The target is a MULE transposase domain-containing protein from Brassicaceae.

Target sequence: MRRVIVVDGTFLKSKFKGVLLVATAIDGNSNLYPIAFGIVDSENEQSWEWFMRQLKVVVADDNGLAFISDRQVSIAKALEKVYPLAV

Starting nanobody, numbered sequentially along the chain: QVQLVESGGGLVQAGGSLRLSCAASGNLYDVRIYGWYRQTPGSQRELVATILLYEGDDAGNTNYVDSVKGRFTISGDNAKNTVYLQMSSLKPEDTAVYYCNLNNLNVERFSYYNYWGQGTQVTVSS

Predicted complex (target, then binder):
Amino acid sequence: MRRVIVVDGTFLKSKFKGVLLVATAIDGNSNLYPIAFGIVDSENEQSWEWFMRQLKVVVADDNGLAFISDRQVSIAKALEKVYPLAV
Amino acid sequence: QVQLVESGGGLVQAGGSLRLSCAASGNLYDVRIYGWYRQTPGSQRELVATILLYEGDDAGNTNYVDSVKGRFTISGDNAKNTVYLQMSSLKPEDTAVYYCNLNNLNVERFSYYNYWGQGTQVTVSS
Repeated sequence: MRRVIVVDGTFLKSKFKGVLLVATAIDGNSNLYPIAFGIVDSENEQSWEWFMRQLKVVVADDNGLAFISDRQVSIAKALEKVYPLAV
Repeated sequence: QVQLVESGGGLVQAGGSLRLSCAASGNLYDVRIYGWYRQTPGSQRELVATILLYEGDDAGNTNYVDSVKGRFTISGDNAKNTVYLQMSSLKPEDTAVYYCNLNNLNVERFSYYNYWGQGTQVTVSS
């Protein structure tokens, strides 16, 4: 079964301050479920690398794994560093 | 606890447009991940688009599968607890039952609750 993970960030306003990072899995039954999320001070290479390393505790690097994200350089660099086998 | 109601489906000619709505009611948290899915008979349900919404911010962060990019737009209206899927340049292969999904995130407790709507039929004639 191929595993697809969507990673995404959103700027938090008012009640919470910072950026919410979310990883969401899509399983073979087409179910979308959050598998990790956390709040960081800003969205940059260091924050995404940290987040990817937290994700790796529960999702192993594997060439059957695919990531979907926007085309941010920060995300791409973090993925190359932490998940070099994934597509 | 949360109910999702889809509407806006129907019959449309190829090249036409439809706007689907998903109204959420009940105990909603500040962070919500909505997804639109579609399913044809004999196939597994497939993801179409997602939006991550935070209370007070309707802009949301969106993602789309390649087959609908440039044609479909997901958007949210936090005041109405509603998300939309604007579908344009419709093709016969877009014919499916469209489902709304919500992951209602409790960030403080690191937990989430998942809900599905009943679906709305979209039929695109050639």

All structures and binding effects described here are computed, not measured.

The first variant changes the binder's glycine 56 to tryptophan in CDR2, with leucine 105 to tryptophan and phenylalanine 110 to histidine in CDR3. It ranks worse than the starting design, which remains the parent sequence. Leu105 and Phe110 originally rest against target Phe37, while Gly56 has no lasting contact. The variant cannot be placed reliably on the target, so its contacts are unknown.

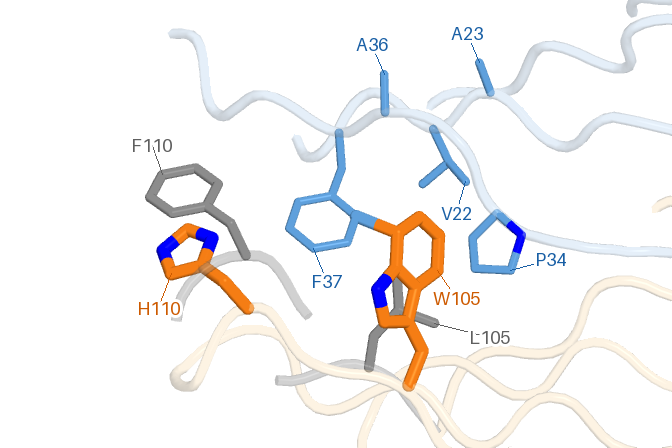
Leucine 105 to tryptophan and phenylalanine 110 to histidine (old side chains gray, new orange) near target Pro34 and Phe37 (blue). Throughout, dashed lines are the polar contacts of just the one model drawn; some don't hold up in repeat predictions, and the text doesn't count them.

Next come aspartate 30 to leucine in CDR1, with phenylalanine 110 to valine and tyrosine 112 to alanine in CDR3. Predicted binding is reduced. Asp30 only grazes target Lys15, but the two aromatic rings cover target Tyr33, Pro34 and Phe37. Shrinking them plausibly sacrifices hydrophobic contact, though no dependable structure confirms this.

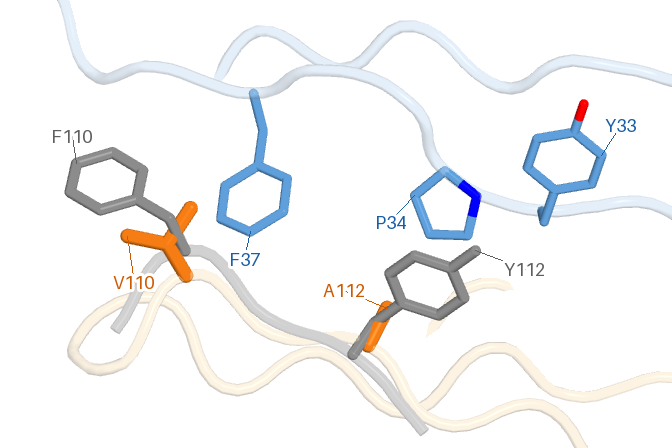
Tyrosine 112 to alanine and phenylalanine 110 to valine, near target Tyr33, Pro34 and Phe37.

Changing leucine 52 to isoleucine in CDR2, with tyrosine 112 to phenylalanine and asparagine 114 to glutamate in CDR3, has a negative predicted effect. In the parent sequence, Leu52 lies against target Thr10 and Val22, and Asn114 brushes target Leu32. The new arrangement is too uncertain to explain the loss.

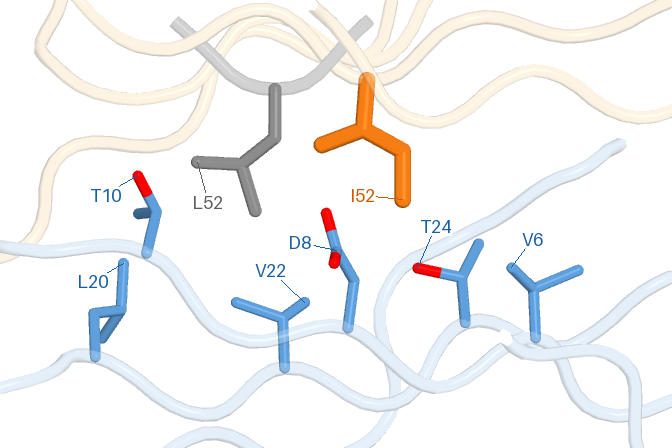
Leucine 52 to isoleucine, facing target Asp8, Thr10 and Val22.

Glycine 56 to tryptophan and leucine 105 to tryptophan, taken as a pair, rank worse. No reliable complex emerges. Because binder Phe110 is retained here, the two bulky additions are unfavorable together even without the first variant's histidine.

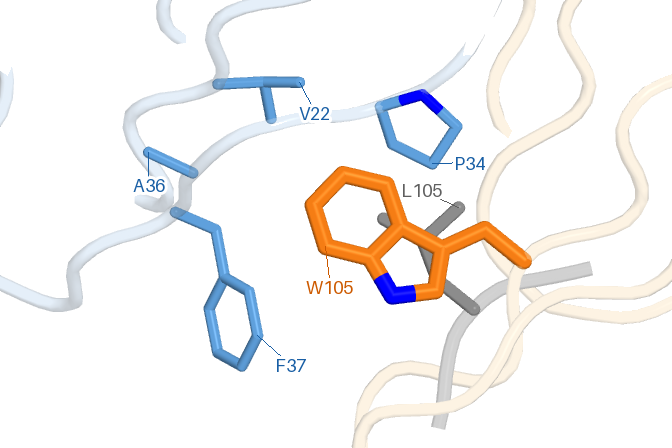
Leucine 105 to tryptophan, near target Val22, Pro34 and Phe37.

Another variant combines leucine 52 to tyrosine, tyrosine 54 to phenylalanine in CDR2, and tyrosine 112 to histidine. It is predicted to diminish binding. Tyr54 contacts target Leu12 and Lys13 and hydrogen-bonds to the latter's backbone. Phenylalanine lacks a hydroxyl for such a bond, a possible cost, although the variant's placement is unresolved.

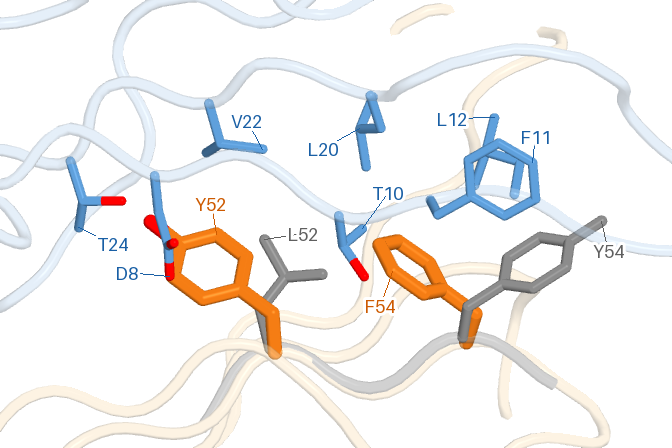
Tyrosine 54 to phenylalanine and leucine 52 to tyrosine, overlaid on the parent's pose near target Thr10, Leu12 and Val22.

With leucine 52 to isoleucine and tyrosine 112 to isoleucine, predicted binding is reduced. The binder gives up the ring that meets target Tyr33 and Pro34. An aliphatic chain may cover them less well, but the new contacts cannot be established.

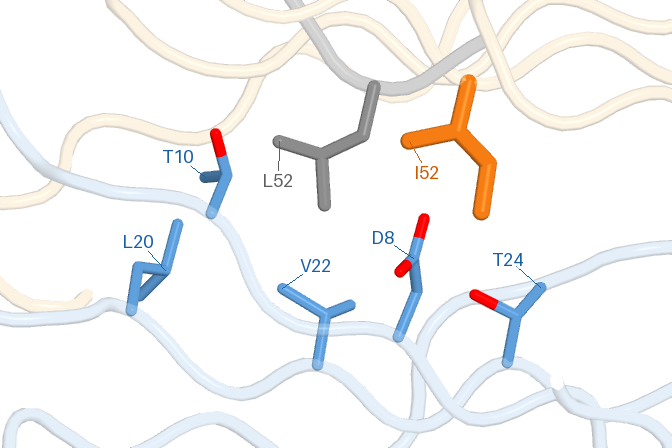
Leucine 52 to isoleucine, beside target Thr10, Leu20 and Val22.

Pairing leucine 52 to isoleucine with leucine 105 to tryptophan gives a variant that ranks worse. The original leucines meet target Thr10, Val22, Pro34 and Phe37. Both replacements are hydrophobic, so shape may be the difficulty, though the model is too uncertain to show it.

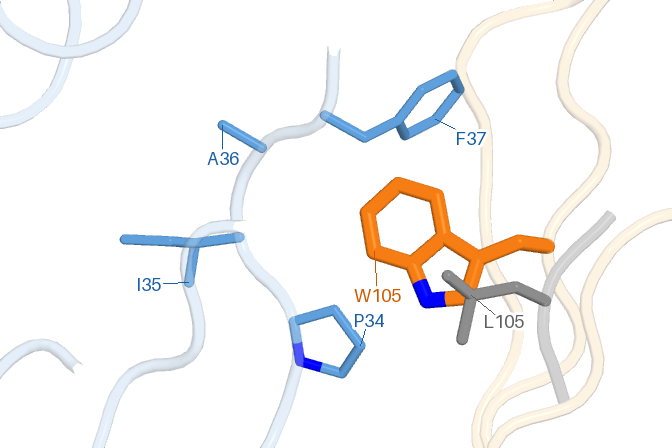
Leucine 105 to tryptophan, alongside target Pro34, Ala36 and Phe37.

For leucine 52 to isoleucine with tyrosine 112 to valine, the predicted effect is negative. Again there is no trustworthy geometry. Both new side chains branch close to the backbone, and valine offers target Tyr33 and Pro34 much less surface than tyrosine, which may contribute.

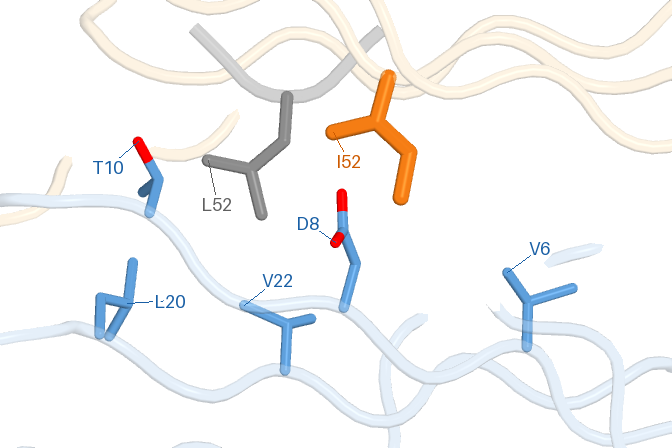
Leucine 52 to isoleucine, near target Val6, Thr10 and Val22.

Isoleucine 33 to asparagine in CDR1, with leucine 105 to tyrosine, leaves predicted binding essentially unchanged. Binder position 33 is marginal to the interface either way. Tyr105 keeps target Phe37 and exchanges target Pro34 for Val22. Elsewhere, new contacts with target Leu12 and Ile39 may offset a lost contact with target Tyr33 and a lost hydrogen bond to target Leu32. The starting design is still the parent sequence.

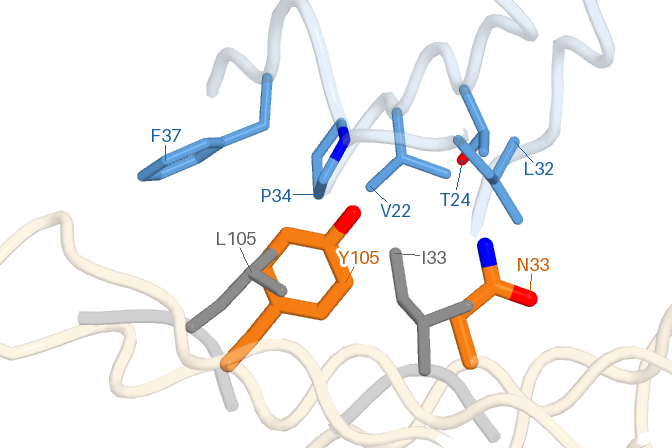
Leucine 105 to tyrosine and isoleucine 33 to asparagine, near target Val22, Thr24 and Phe37.

Now consider tyrosine 54 to asparagine and glycine 56 to tryptophan, with valine 107 to isoleucine in CDR3. Predicted binding is greatly improved, and this variant becomes the parent sequence. Asn54 gives up the tyrosine's contacts, instead hydrogen-bonding to target Thr10 and touching target Phe11. Trp56 spreads across target Phe11, Leu12, Lys13 and Ser14. Where valine made only glancing contacts, Ile107 engages the hydrophobic target residues Leu12, Phe16 and Leu20. The smaller residue at 54 may make room for the broad tryptophan ring, but the three contributions cannot be separated.

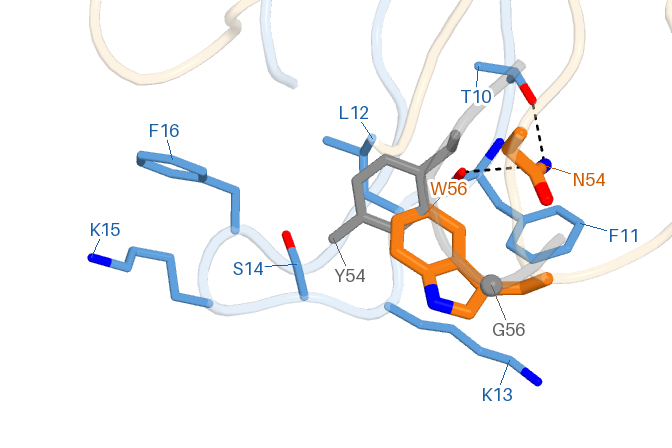
Tyrosine 54 to asparagine and glycine 56 to tryptophan, along the target from Thr10 to Phe16.

On this background, isoleucine 33 to serine with phenylalanine 110 to serine ranks about the same and is not kept. Ile33 and Phe110 meet target Val22 and Phe37 respectively, whereas the serines scarcely reach the target. Contacts with target Phe11 also disappear. Binder Tyr37 and Leu105 may compensate by picking up target Ile26 and Val22.

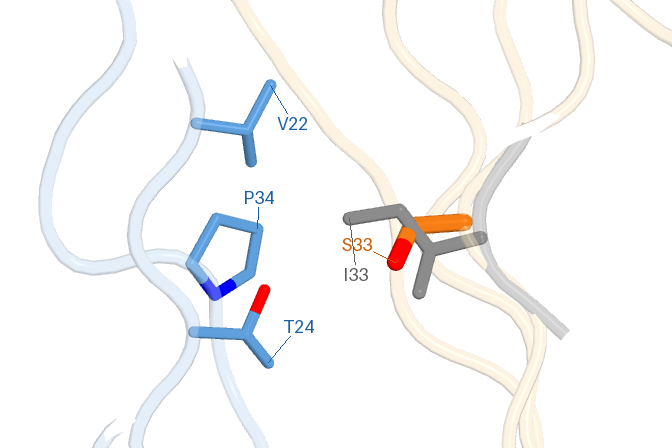
Isoleucine 33 to serine, near target Val22, Thr24 and Pro34.

The next variant carries leucine 52 to isoleucine, leucine 53 to arginine in CDR2, and tyrosine 112 to isoleucine. It ranks worse. Ile52 retains target Asp8 and Thr10 but loses Gly9, while Ile112 trades target Tyr33 for Phe37. Position 53 has no stable contact before or after. CDR2 also loses its contacts with target Phe11, suggesting a looser fit along that strand.

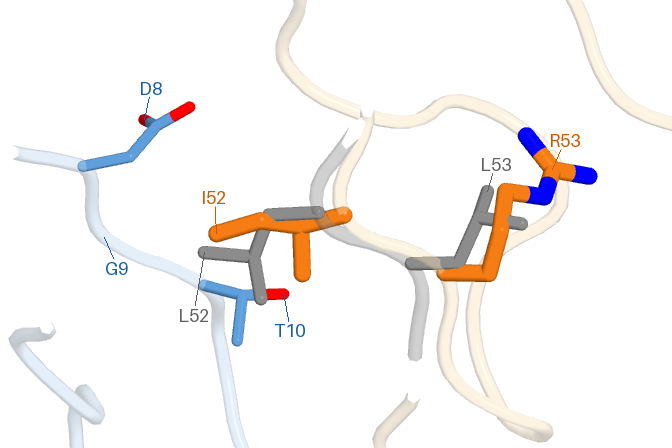
Leucine 52 to isoleucine and leucine 53 to arginine, with target Asp8, Gly9 and Thr10.

Threonine 50 to leucine and asparagine 54 to valine in CDR2, with glutamate 108 to aspartate in CDR3, are predicted to diminish binding sharply. Thr50 only skims target Val6, but Glu108 forms a salt bridge with target Lys15 and leans on target Phe16. The shorter aspartate may not reach as well, and valine cannot reproduce Asn54's side-chain hydrogen bonding. Without a reliable complex, these explanations remain inferences.

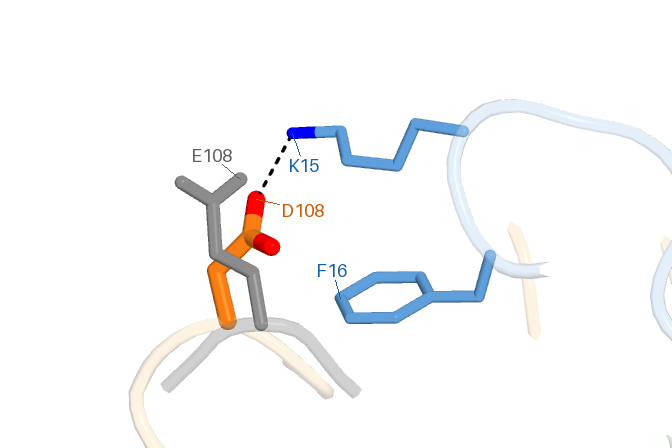
Glutamate 108 to aspartate, beside target Lys15 and Phe16.

Reverting tryptophan 56 to glycine and isoleucine 107 to valine, while changing serine 111 to glycine in CDR3, has a negative predicted effect. Gly56 makes a backbone hydrogen bond to target Lys13 in place of the ring's broad coverage, and Val107 no longer reaches target Leu12. Position 111 stays at the fringe of target Phe37. This suggests the larger side chains are useful, although glycine's flexibility could also matter.

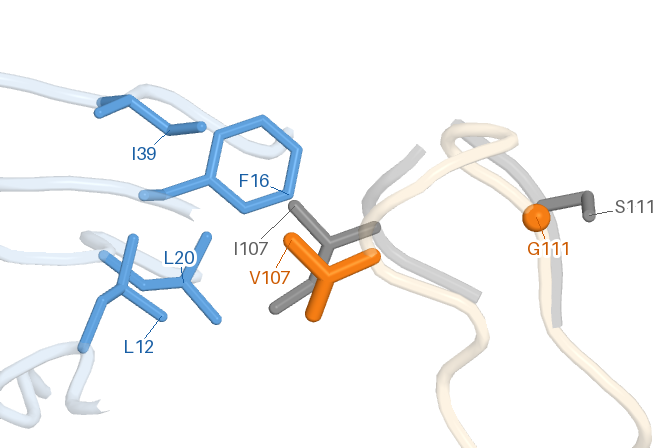
Isoleucine 107 to valine and serine 111 to glycine, with target Leu12, Phe16 and Leu20.

A variant with leucine 105 to tryptophan and phenylalanine 110 to histidine ranks far worse. Both original residues contact target Phe37. Enlarging one while making the other more polar may disturb that packing, but the variant's position on the target is unclear.

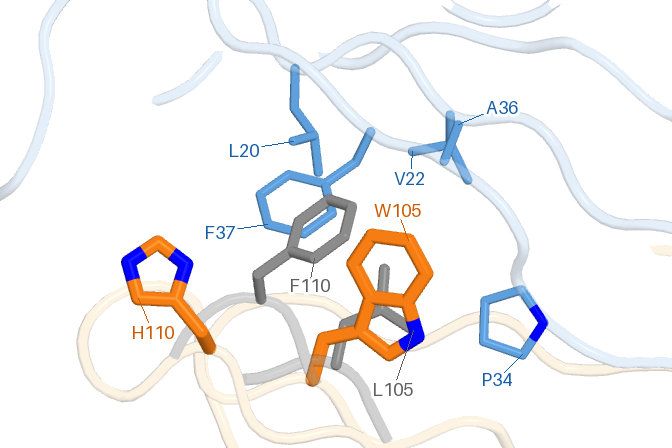
Leucine 105 to tryptophan and phenylalanine 110 to histidine, near target Leu20, Pro34 and Phe37.

When valine 31 to threonine in CDR1 accompanies leucine 52 to tyrosine, predicted binding is strongly reduced. Val31 sits against target Thr10 and Leu20, and Leu52 follows the target strand from Asp8 to Thr10. Extra polarity and bulk may suit this patch poorly, though no convincing structure is available to check.

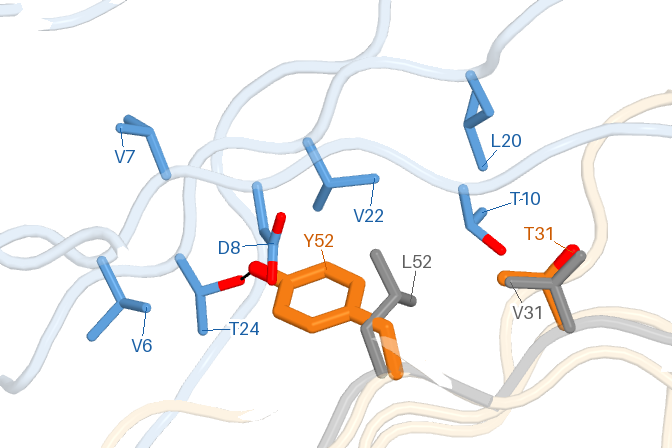
Leucine 52 to tyrosine and valine 31 to threonine, near target Asp8, Thr10 and Leu20.

Asparagine 103 to leucine with leucine 105 to tryptophan, both in CDR3, is predicted to boost binding greatly, and both mutations are kept. Asn103 hydrogen-bonds to the backbone of target Leu32 and touches Pro34, whereas Leu103 lies against target Leu32 and Tyr33. Trp105 extends coverage from target Phe37 alone to Leu20, Val22 and Pro34 as well. Binder Asn114 and Trp116 gain contacts with target Asn31 and Ser30, while some packing against target Phe11 is lost.

Every earlier variant containing Trp105 retains Asn103 and ranks worse. Leu103 may therefore help the large ring settle onto this hydrophobic surface, although neither mutation is tested alone.

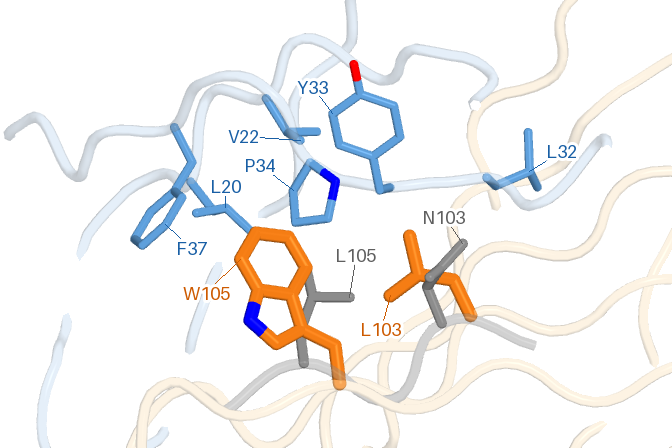
Leucine 105 to tryptophan and asparagine 103 to leucine, with target Val22, Leu32, Tyr33 and Phe37.

This variant is the best overall and ranks far better than the start, with a moderately confident predicted interface. It carries Asn54, Trp56, Leu103, Trp105 and Ile107.

Final sequence: QVQLVESGGGLVQAGGSLRLSCAASGNLYDVRIYGWYRQTPGSQRELVATILLNEWDDAGNTNYVDSVKGRFTISGDNAKNTVYLQMSSLKPEDTAVYYCNLLNWNIERFSYYNYWGQGTQVTVSS

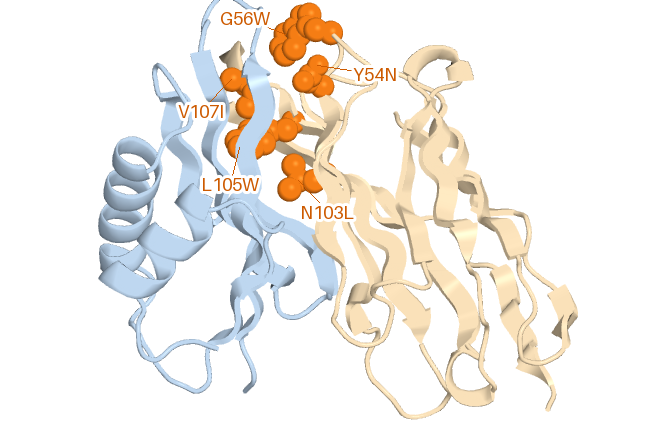
The final complex, with the target pale blue, the binder pale orange and the mutated side chains as orange spheres.

Against this target, the predictions favor a hydrophobic CDR3. Leucine at 103 and tryptophan at 105, introduced together, cover target Leu20, Val22, Leu32, Tyr33, Pro34 and Phe37. Isoleucine at 107 meets target Phe16 and Leu20, glutamate at 108 lies by target Lys15, and tyrosine at 112 rests on target Tyr33 and Pro34.

Along the target's Asp8 to Ser14 stretch, they favor mixed chemistry: leucine at 52, a small hydrogen-bonding residue at 54 and a broad aromatic at 56. The binder's framework also takes part, though untested by mutation, with Asn61 and Asn63 hydrogen-bonding to target Asp8, and Tyr37 to the backbone of target Ser30.

The predictions discourage replacing binder Leu52 or Tyr112, or introducing Trp105 while keeping Asn103. Binder positions 33 and 110 appear more tolerant, at least of paired serines. Since every variant changes several residues, these preferences are best supported as combinations.